# A nanobody against a vWA domain-containing protein from Vulcanisaeta

The surface that this nanobody covers on its target, a vWA domain-containing protein from Vulcanisaeta, is an exposed β-strand flanked by helices. The strand offers backbone hydrogen bonds, and around it lie nonpolar side chains mixed with charged ones. All structures and binding outcomes here are computed, and none is measured.

Target sequence: MLTRSRSNSKHVICVTDGRTVNSSMCIKEAVKLRRSGTTISTIAIGENSDDELLMRLSKIGGGLFIKISSIHDLGKALIMDKLHSI

Starting nanobody: QVQLVESGGGLVQAGGSLRLSCAASGRTSSINSFGWFRQAPGKERESVAAIGRSGDMTHYADSVKGRFTISRDNSKNTVYLQMNSLKPEDTAVYYCAASRVYVGLNESPMDYWGQGTQVTVSS

Residues are numbered sequentially along each chain, not by an antibody scheme. At the start, the nanobody's third binding loop, CDR3, runs along the strand, pairing its Tyr102 and Gly104 backbones with those of target Lys67 and Phe65. CDR1 and CDR2 add contacts nearby. Each candidate is made from the current lead, the best design so far, and compared with it.

(1) The first candidate combines p.Val101Gln, p.Tyr102Thr and p.Gly104Asp in CDR3. Val101 rests against target Ile68 and Lys76, Tyr102 lies on Phe65 and Lys67, and Gly104 pairs with the strand. The candidate is predicted to bind more weakly, and it has no reliable placement on the target. Lost nonpolar surface may be responsible, but no single swap can be blamed.

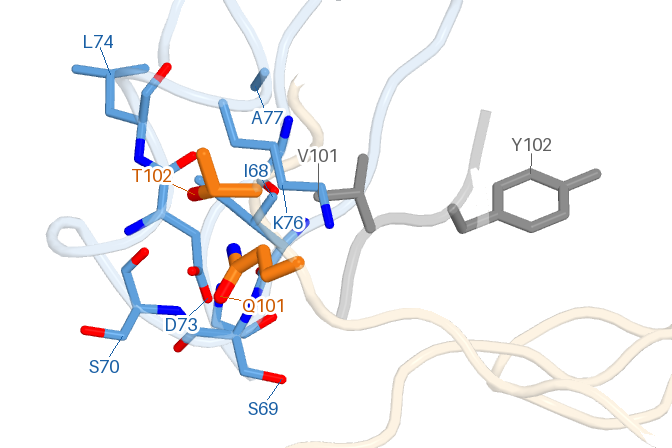
Swaps p.Val101Gln and p.Tyr102Thr are overlaid on the earlier pose, with old side chains gray, new ones orange, and target residues, including Ile68 and Lys76, blue. These views use one predicted model apiece and draw its polar contacts as dashes; the discussion ignores those that don't recur across predictions.

(2) Next come p.Ser99Asn, p.Arg100Lys and p.Leu105Ile, also in CDR3. Ser99 grazes target Lys76, Arg100 forms a salt bridge with Asp73 close to the like charge of Lys76, and Leu105 touches Leu64. Predicted binding is weaker. The binding geometry becomes uncertain, leaving it unclear which of these conservative swaps matters.

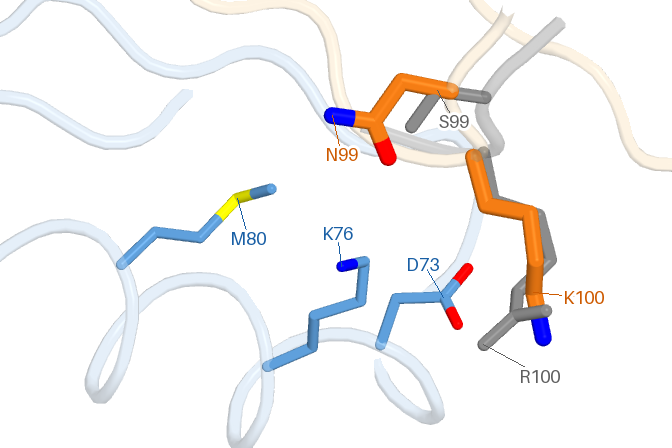
Swaps p.Arg100Lys and p.Ser99Asn are shown with target Asp73, Lys76 and Met80.

(3) The lone swap p.Val101Ser puts a small polar side chain where valine meets target Ile68 and Lys76. This candidate is expected to bind more weakly. No dependable pose emerges, but the result suggests that valine's methyl groups provide useful cover for Ile68.

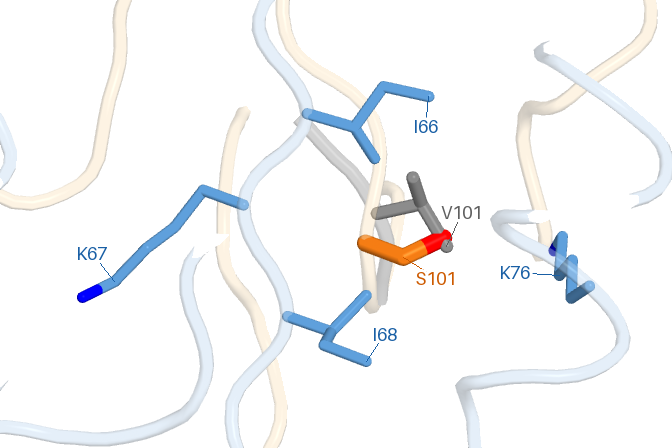
Swap p.Val101Ser is overlaid on the earlier pose beside target Ile68 and Lys76.

(4) In CDR2, p.Gly55Ser changes a residue with no steady target contact. The candidate is predicted to bind more tightly and becomes the current lead. Ser55 makes no steady contact either, so the contacts do not explain the gain. Serine may restrict the loop's flexibility.

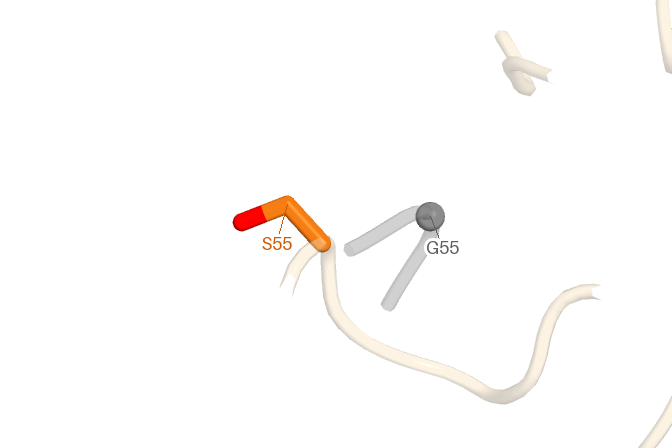
Swap p.Gly55Ser is shown with no target residue near enough to draw.

(5) This candidate joins p.Asn32Ser in CDR1 to p.Val101Ile and p.Ser108Asp in CDR3. Asn32 lies against target Lys67 and Ile68 and hydrogen-bonds to Ser69, Val101 touches Ile68 and Lys76, and Ser108 has no regular partner. Modelled binding is far weaker, with no trustworthy pose. A lost hydrogen bond, crowding at position 101 or the added charge could each contribute.

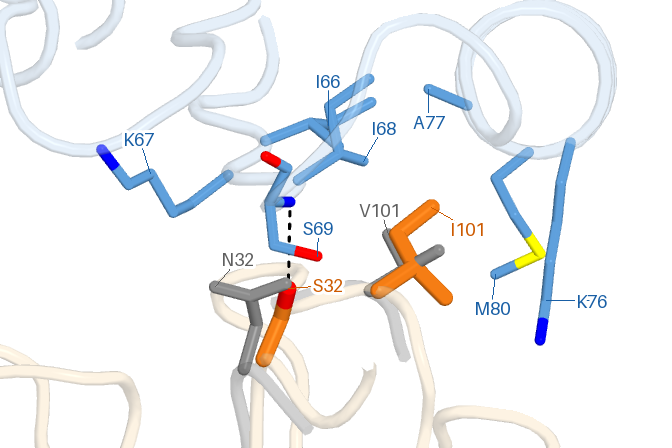
Swaps p.Val101Ile and p.Asn32Ser appear with target Lys67, Ile68, Ser69 and Lys76.

(6) With p.Asn32Glu, a longer, acidic side chain replaces the amide beside target Lys67, Ile68 and Ser69. Predicted binding is about the same, and the current lead keeps asparagine. Glu32 touches all three residues and hydrogen-bonds to the Ser69 backbone, apparently an even exchange.

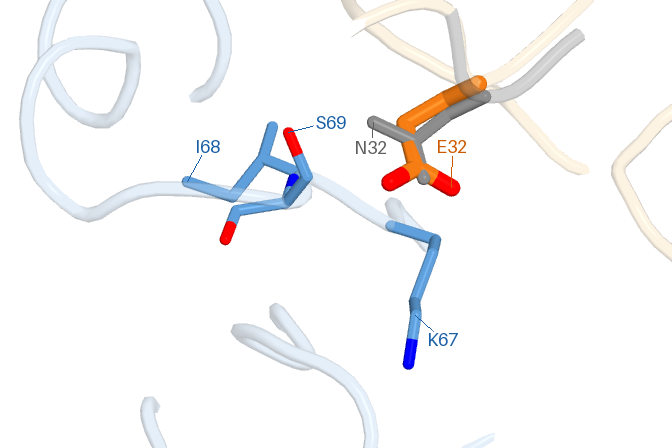
Swap p.Asn32Glu is shown beside target Lys67, Ile68 and Ser69.

(7) The swap p.Leu105Pro alters a CDR3 leucine that, in the current lead, has no steady target contact. Tighter binding is predicted, and the swap is carried forward. Pro105 settles against target Leu64, while binder Val103 loses its contact with Met80. Proline restricts the backbone and may hold the loop in a shape that suits the strand.

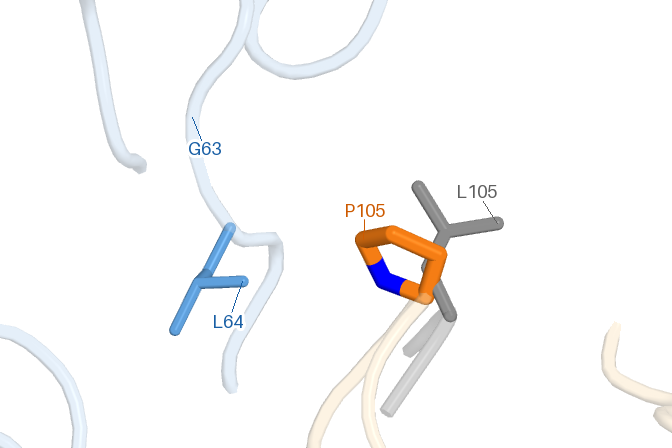
Swap p.Leu105Pro appears with target Gly63 and Leu64.

(8) In p.Tyr102Met, a flexible chain replaces the ring of a residue that touches target Phe65 and Lys67 and pairs with the latter's backbone. The candidate is predicted to bind far more weakly and cannot be placed with confidence. Nonpolar character alone seems insufficient here, and the flat ring may be needed to support the pairing.

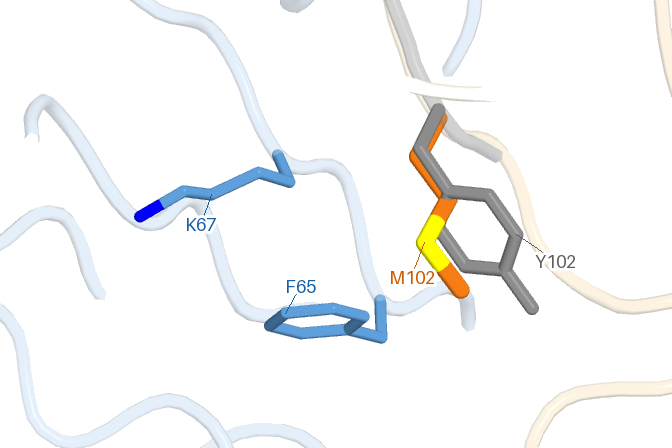
Swap p.Tyr102Met is shown with target Phe65 and Lys67.

(9) Here p.Asp56Pro in CDR2 accompanies p.Asn106Asp and p.Pro109Ala in CDR3. Asp56 brushes target Met55, Asn106 touches His84, and Pro109 rests on Met80. Much weaker binding is expected. Pro56 and Ala109 keep their predecessors' contacts and binder Val103 regains Met80, but Asp106 loses His84. That loss could matter, as could the backbone effects of adding one proline and removing another.

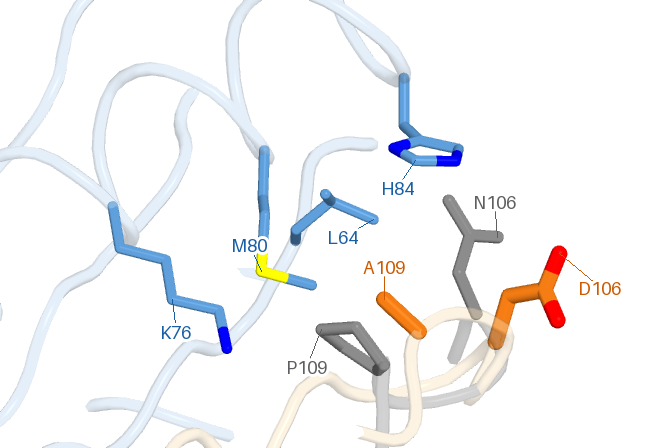
Swaps p.Pro109Ala and p.Asn106Asp appear with target Leu64, Met80 and His84.

(10) The swaps p.Arg100Lys, p.Tyr102Ile and p.Asp111Thr come together in CDR3. Arg100 and Asp111 form salt bridges with target Asp73 and Lys76 respectively, and Tyr102 covers Phe65 and Lys67. Predicted binding weakens sharply, and no settled pose remains. Loss of the ring is a plausible cause given candidate 8, though disturbed salt bridges may add to it.

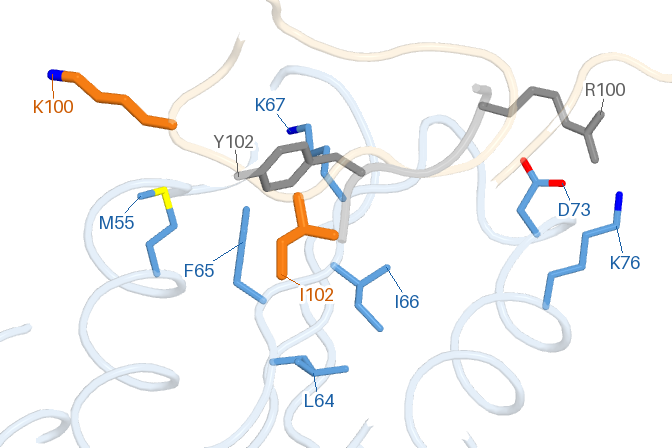
Swaps p.Tyr102Ile and p.Arg100Lys are shown with target Phe65, Lys67, Asp73 and Lys76.

(11) The swap p.Val103Trp greatly enlarges a CDR3 side chain that sits against target Leu64 and Ile66. This candidate is modelled as binding far more weakly. Its placement is uncertain, but the indole is probably too bulky to fit while the neighbouring backbone stays paired.

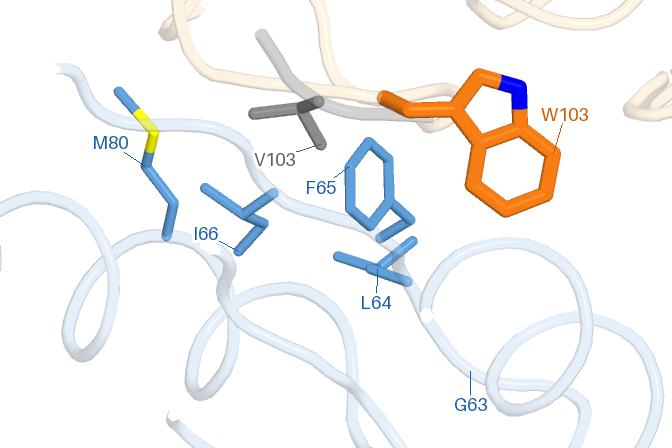
Swap p.Val103Trp appears with target Leu64, Ile66 and Met80.

(12) At the same site against target Leu64 and Ile66, p.Val103Leu adds just one carbon. The prediction is for weaker binding. Leu103 keeps Ile66 and reaches Met80 and His84, but gives up Leu64. Valine's compact, β-branched shape, which favours strands, may be worth more than extra reach.

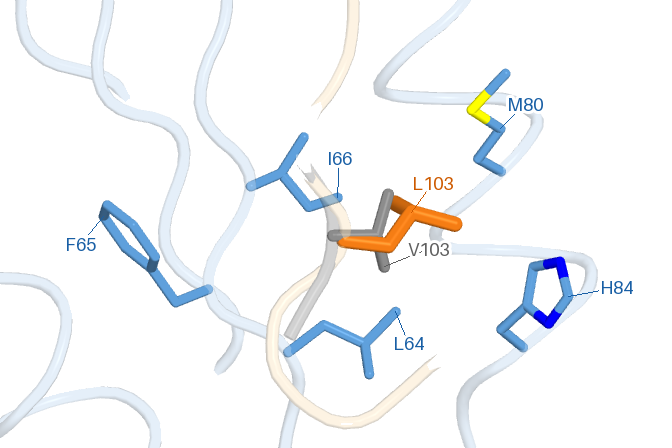
Swap p.Val103Leu is shown with target Leu64, Ile66, Met80 and His84.

(13) With p.Tyr102Ser, the binder keeps a hydroxyl but drops the ring that lies on target Phe65 and Lys67. It is expected to bind far more weakly, and no reliable pose is found. Together with the methionine result, this points to the aromatic ring as the useful feature.

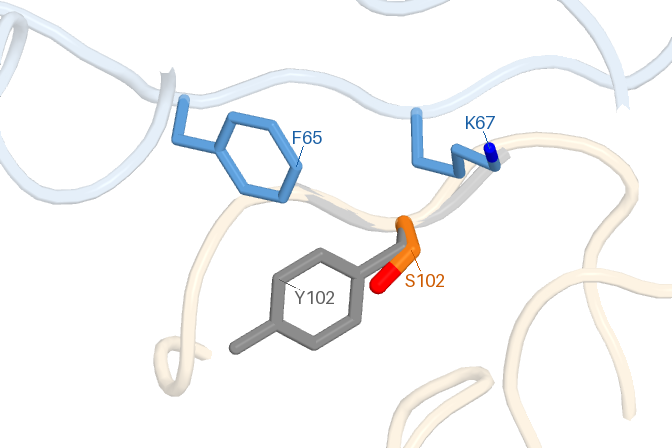
Swap p.Tyr102Ser appears beside target Phe65 and Lys67.

(14) The swap p.Asn32Asp turns the amide that touches target Lys67 and Ile68 and bonds to Ser69 into a carboxylate of similar size. Predicted binding is much weaker, and the pose is unresolved. Charge alone is an unlikely explanation, since glutamate is tolerated. Aspartate cannot donate asparagine's side-chain hydrogen bond and may be too short to reach glutamate's alternative.

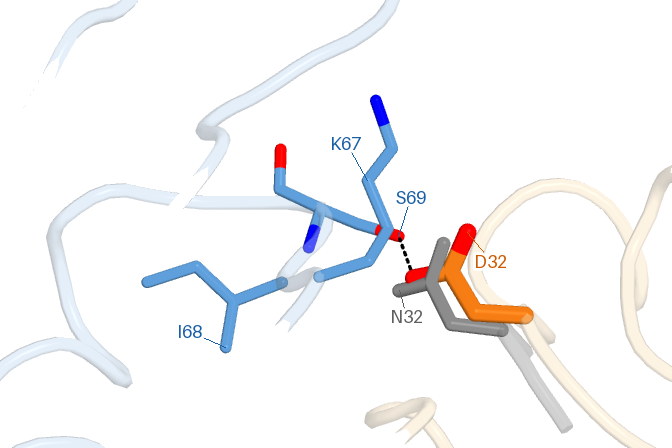
Swap p.Asn32Asp is shown with target Lys67, Ile68 and Ser69.

(15) In p.Pro109Phe, a large aromatic residue replaces the proline resting on target Met80. The candidate is predicted to bind far more weakly. Without a dependable pose the cause is uncertain, although added bulk and a loosened CDR3 backbone are both plausible.

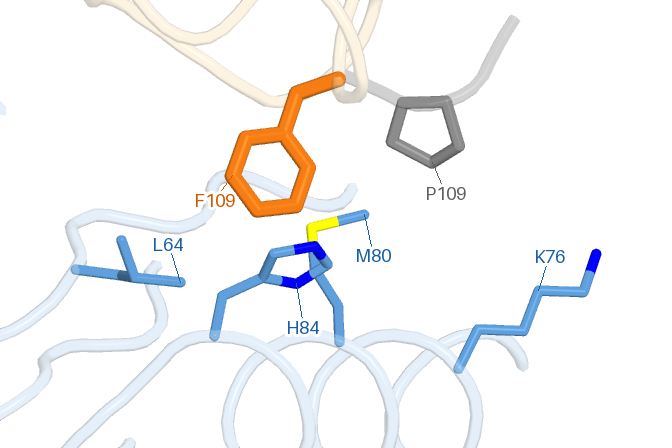
Swap p.Pro109Phe appears with target Leu64, Lys76, Met80 and His84.

(16) The swap p.Gly104Tyr adds a side chain where glycine offers only a backbone hydrogen bond to target Phe65. Predicted to bind more tightly, this candidate becomes the current lead. Tyr104 keeps the bond and lies against Met55 and Lys59 on a target helix. Binder Met57 loses its contact with Met55, and Arg100 is no longer close to target Lys76. The gain probably comes from the ring covering methionine and the hydrocarbon part of lysine.

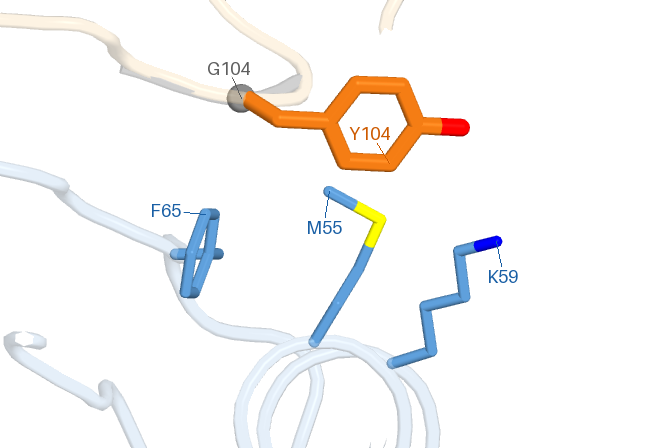
Swap p.Gly104Tyr is shown with target Met55, Lys59 and Phe65.

(17) In CDR2, p.Ser54Thr adds a methyl group to a residue with no steady target contact. Predicted binding is essentially unchanged, so the current lead stands. Thr54 also lacks a partner, which may explain the indifference, and a new packing contact between binder Arg100 and target Asp73 brings no evident benefit.

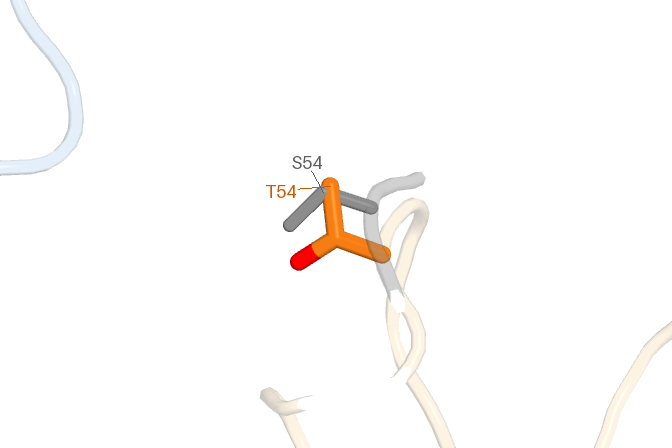
Swap p.Ser54Thr appears with no target residue close enough to draw.

(18) This candidate combines p.Arg53Thr in CDR2 with p.Arg100Trp and p.Tyr104His. Arg53 forms a salt bridge with target Glu47 and a hydrogen bond to Ser69, Arg100 pairs with Asp73, and Tyr104 covers Met55 and Lys59. The candidate is predicted to bind more tightly and takes over as the current lead. Thr53 touches target Lys67, Trp100 spreads across Ile68, Asp73, Lys76 and Met80, and His104 preserves tyrosine's contacts. Binder Met57 gains target Asp51 and Met55, and Val103 regains Met80. Meanwhile, binder Val101 and Asp111 lose Lys76, and Tyr102 stops packing against Lys67. Broader packing appears to outweigh the lost salt bridges, but no swap can be credited alone.

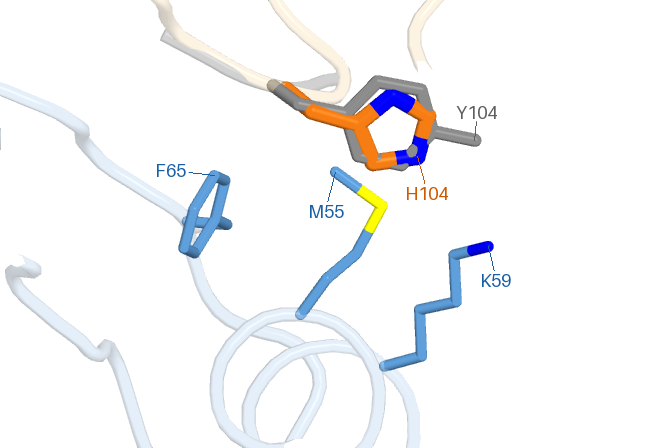
Swap p.Tyr104His is shown with target Met55, Lys59 and Phe65.

Candidate 18 is the best design overall and is predicted to bind far more tightly than the starting nanobody, with a confidently modelled interface. Relative to the start, it carries p.Arg53Thr, p.Gly55Ser, p.Arg100Trp, p.Gly104His and p.Leu105Pro.

Final nanobody: QVQLVESGGGLVQAGGSLRLSCAASGRTSSINSFGWFRQAPGKERESVAAIGTSSDMTHYADSVKGRFTISRDNSKNTVYLQMNSLKPEDTAVYYCAASWVYVHPNESPMDYWGQGTQVTVSS

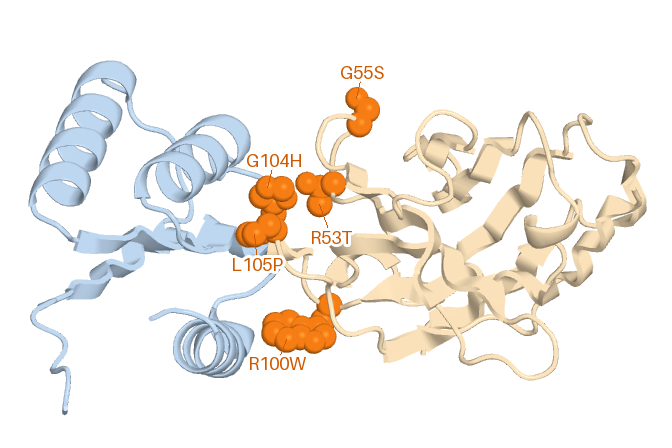
The whole final complex shows the target in pale blue and the binder in pale orange, with side chains that differ from the start as orange spheres.

Against this target, the predictions favour a CDR3 that pairs with the strand backbone at Phe65 and Lys67 and covers the surface on either side. The preferred binder residues are valine at 101 against target Ile68, tyrosine at 102 over Phe65, and a compact valine at 103 against Leu64 and Ile66. A ring at binder position 104 extends the interface to target Met55 and Lys59, while prolines at 105 and 109 meet Leu64 and Met80. Tryptophan at 100 and threonine at 53 are favoured too, though only as part of a group with His104. Elsewhere in the binder, position 32 suits asparagine or glutamate bonding to target Ser69, and serine is preferred to glycine at 55.

The predictions argue against removing the ring at 102, enlarging 103, or placing serine at 101, aspartate at 32 or phenylalanine at 109. On this surface, they appear to value close-fitting side chains around a paired backbone more than the starting salt bridges.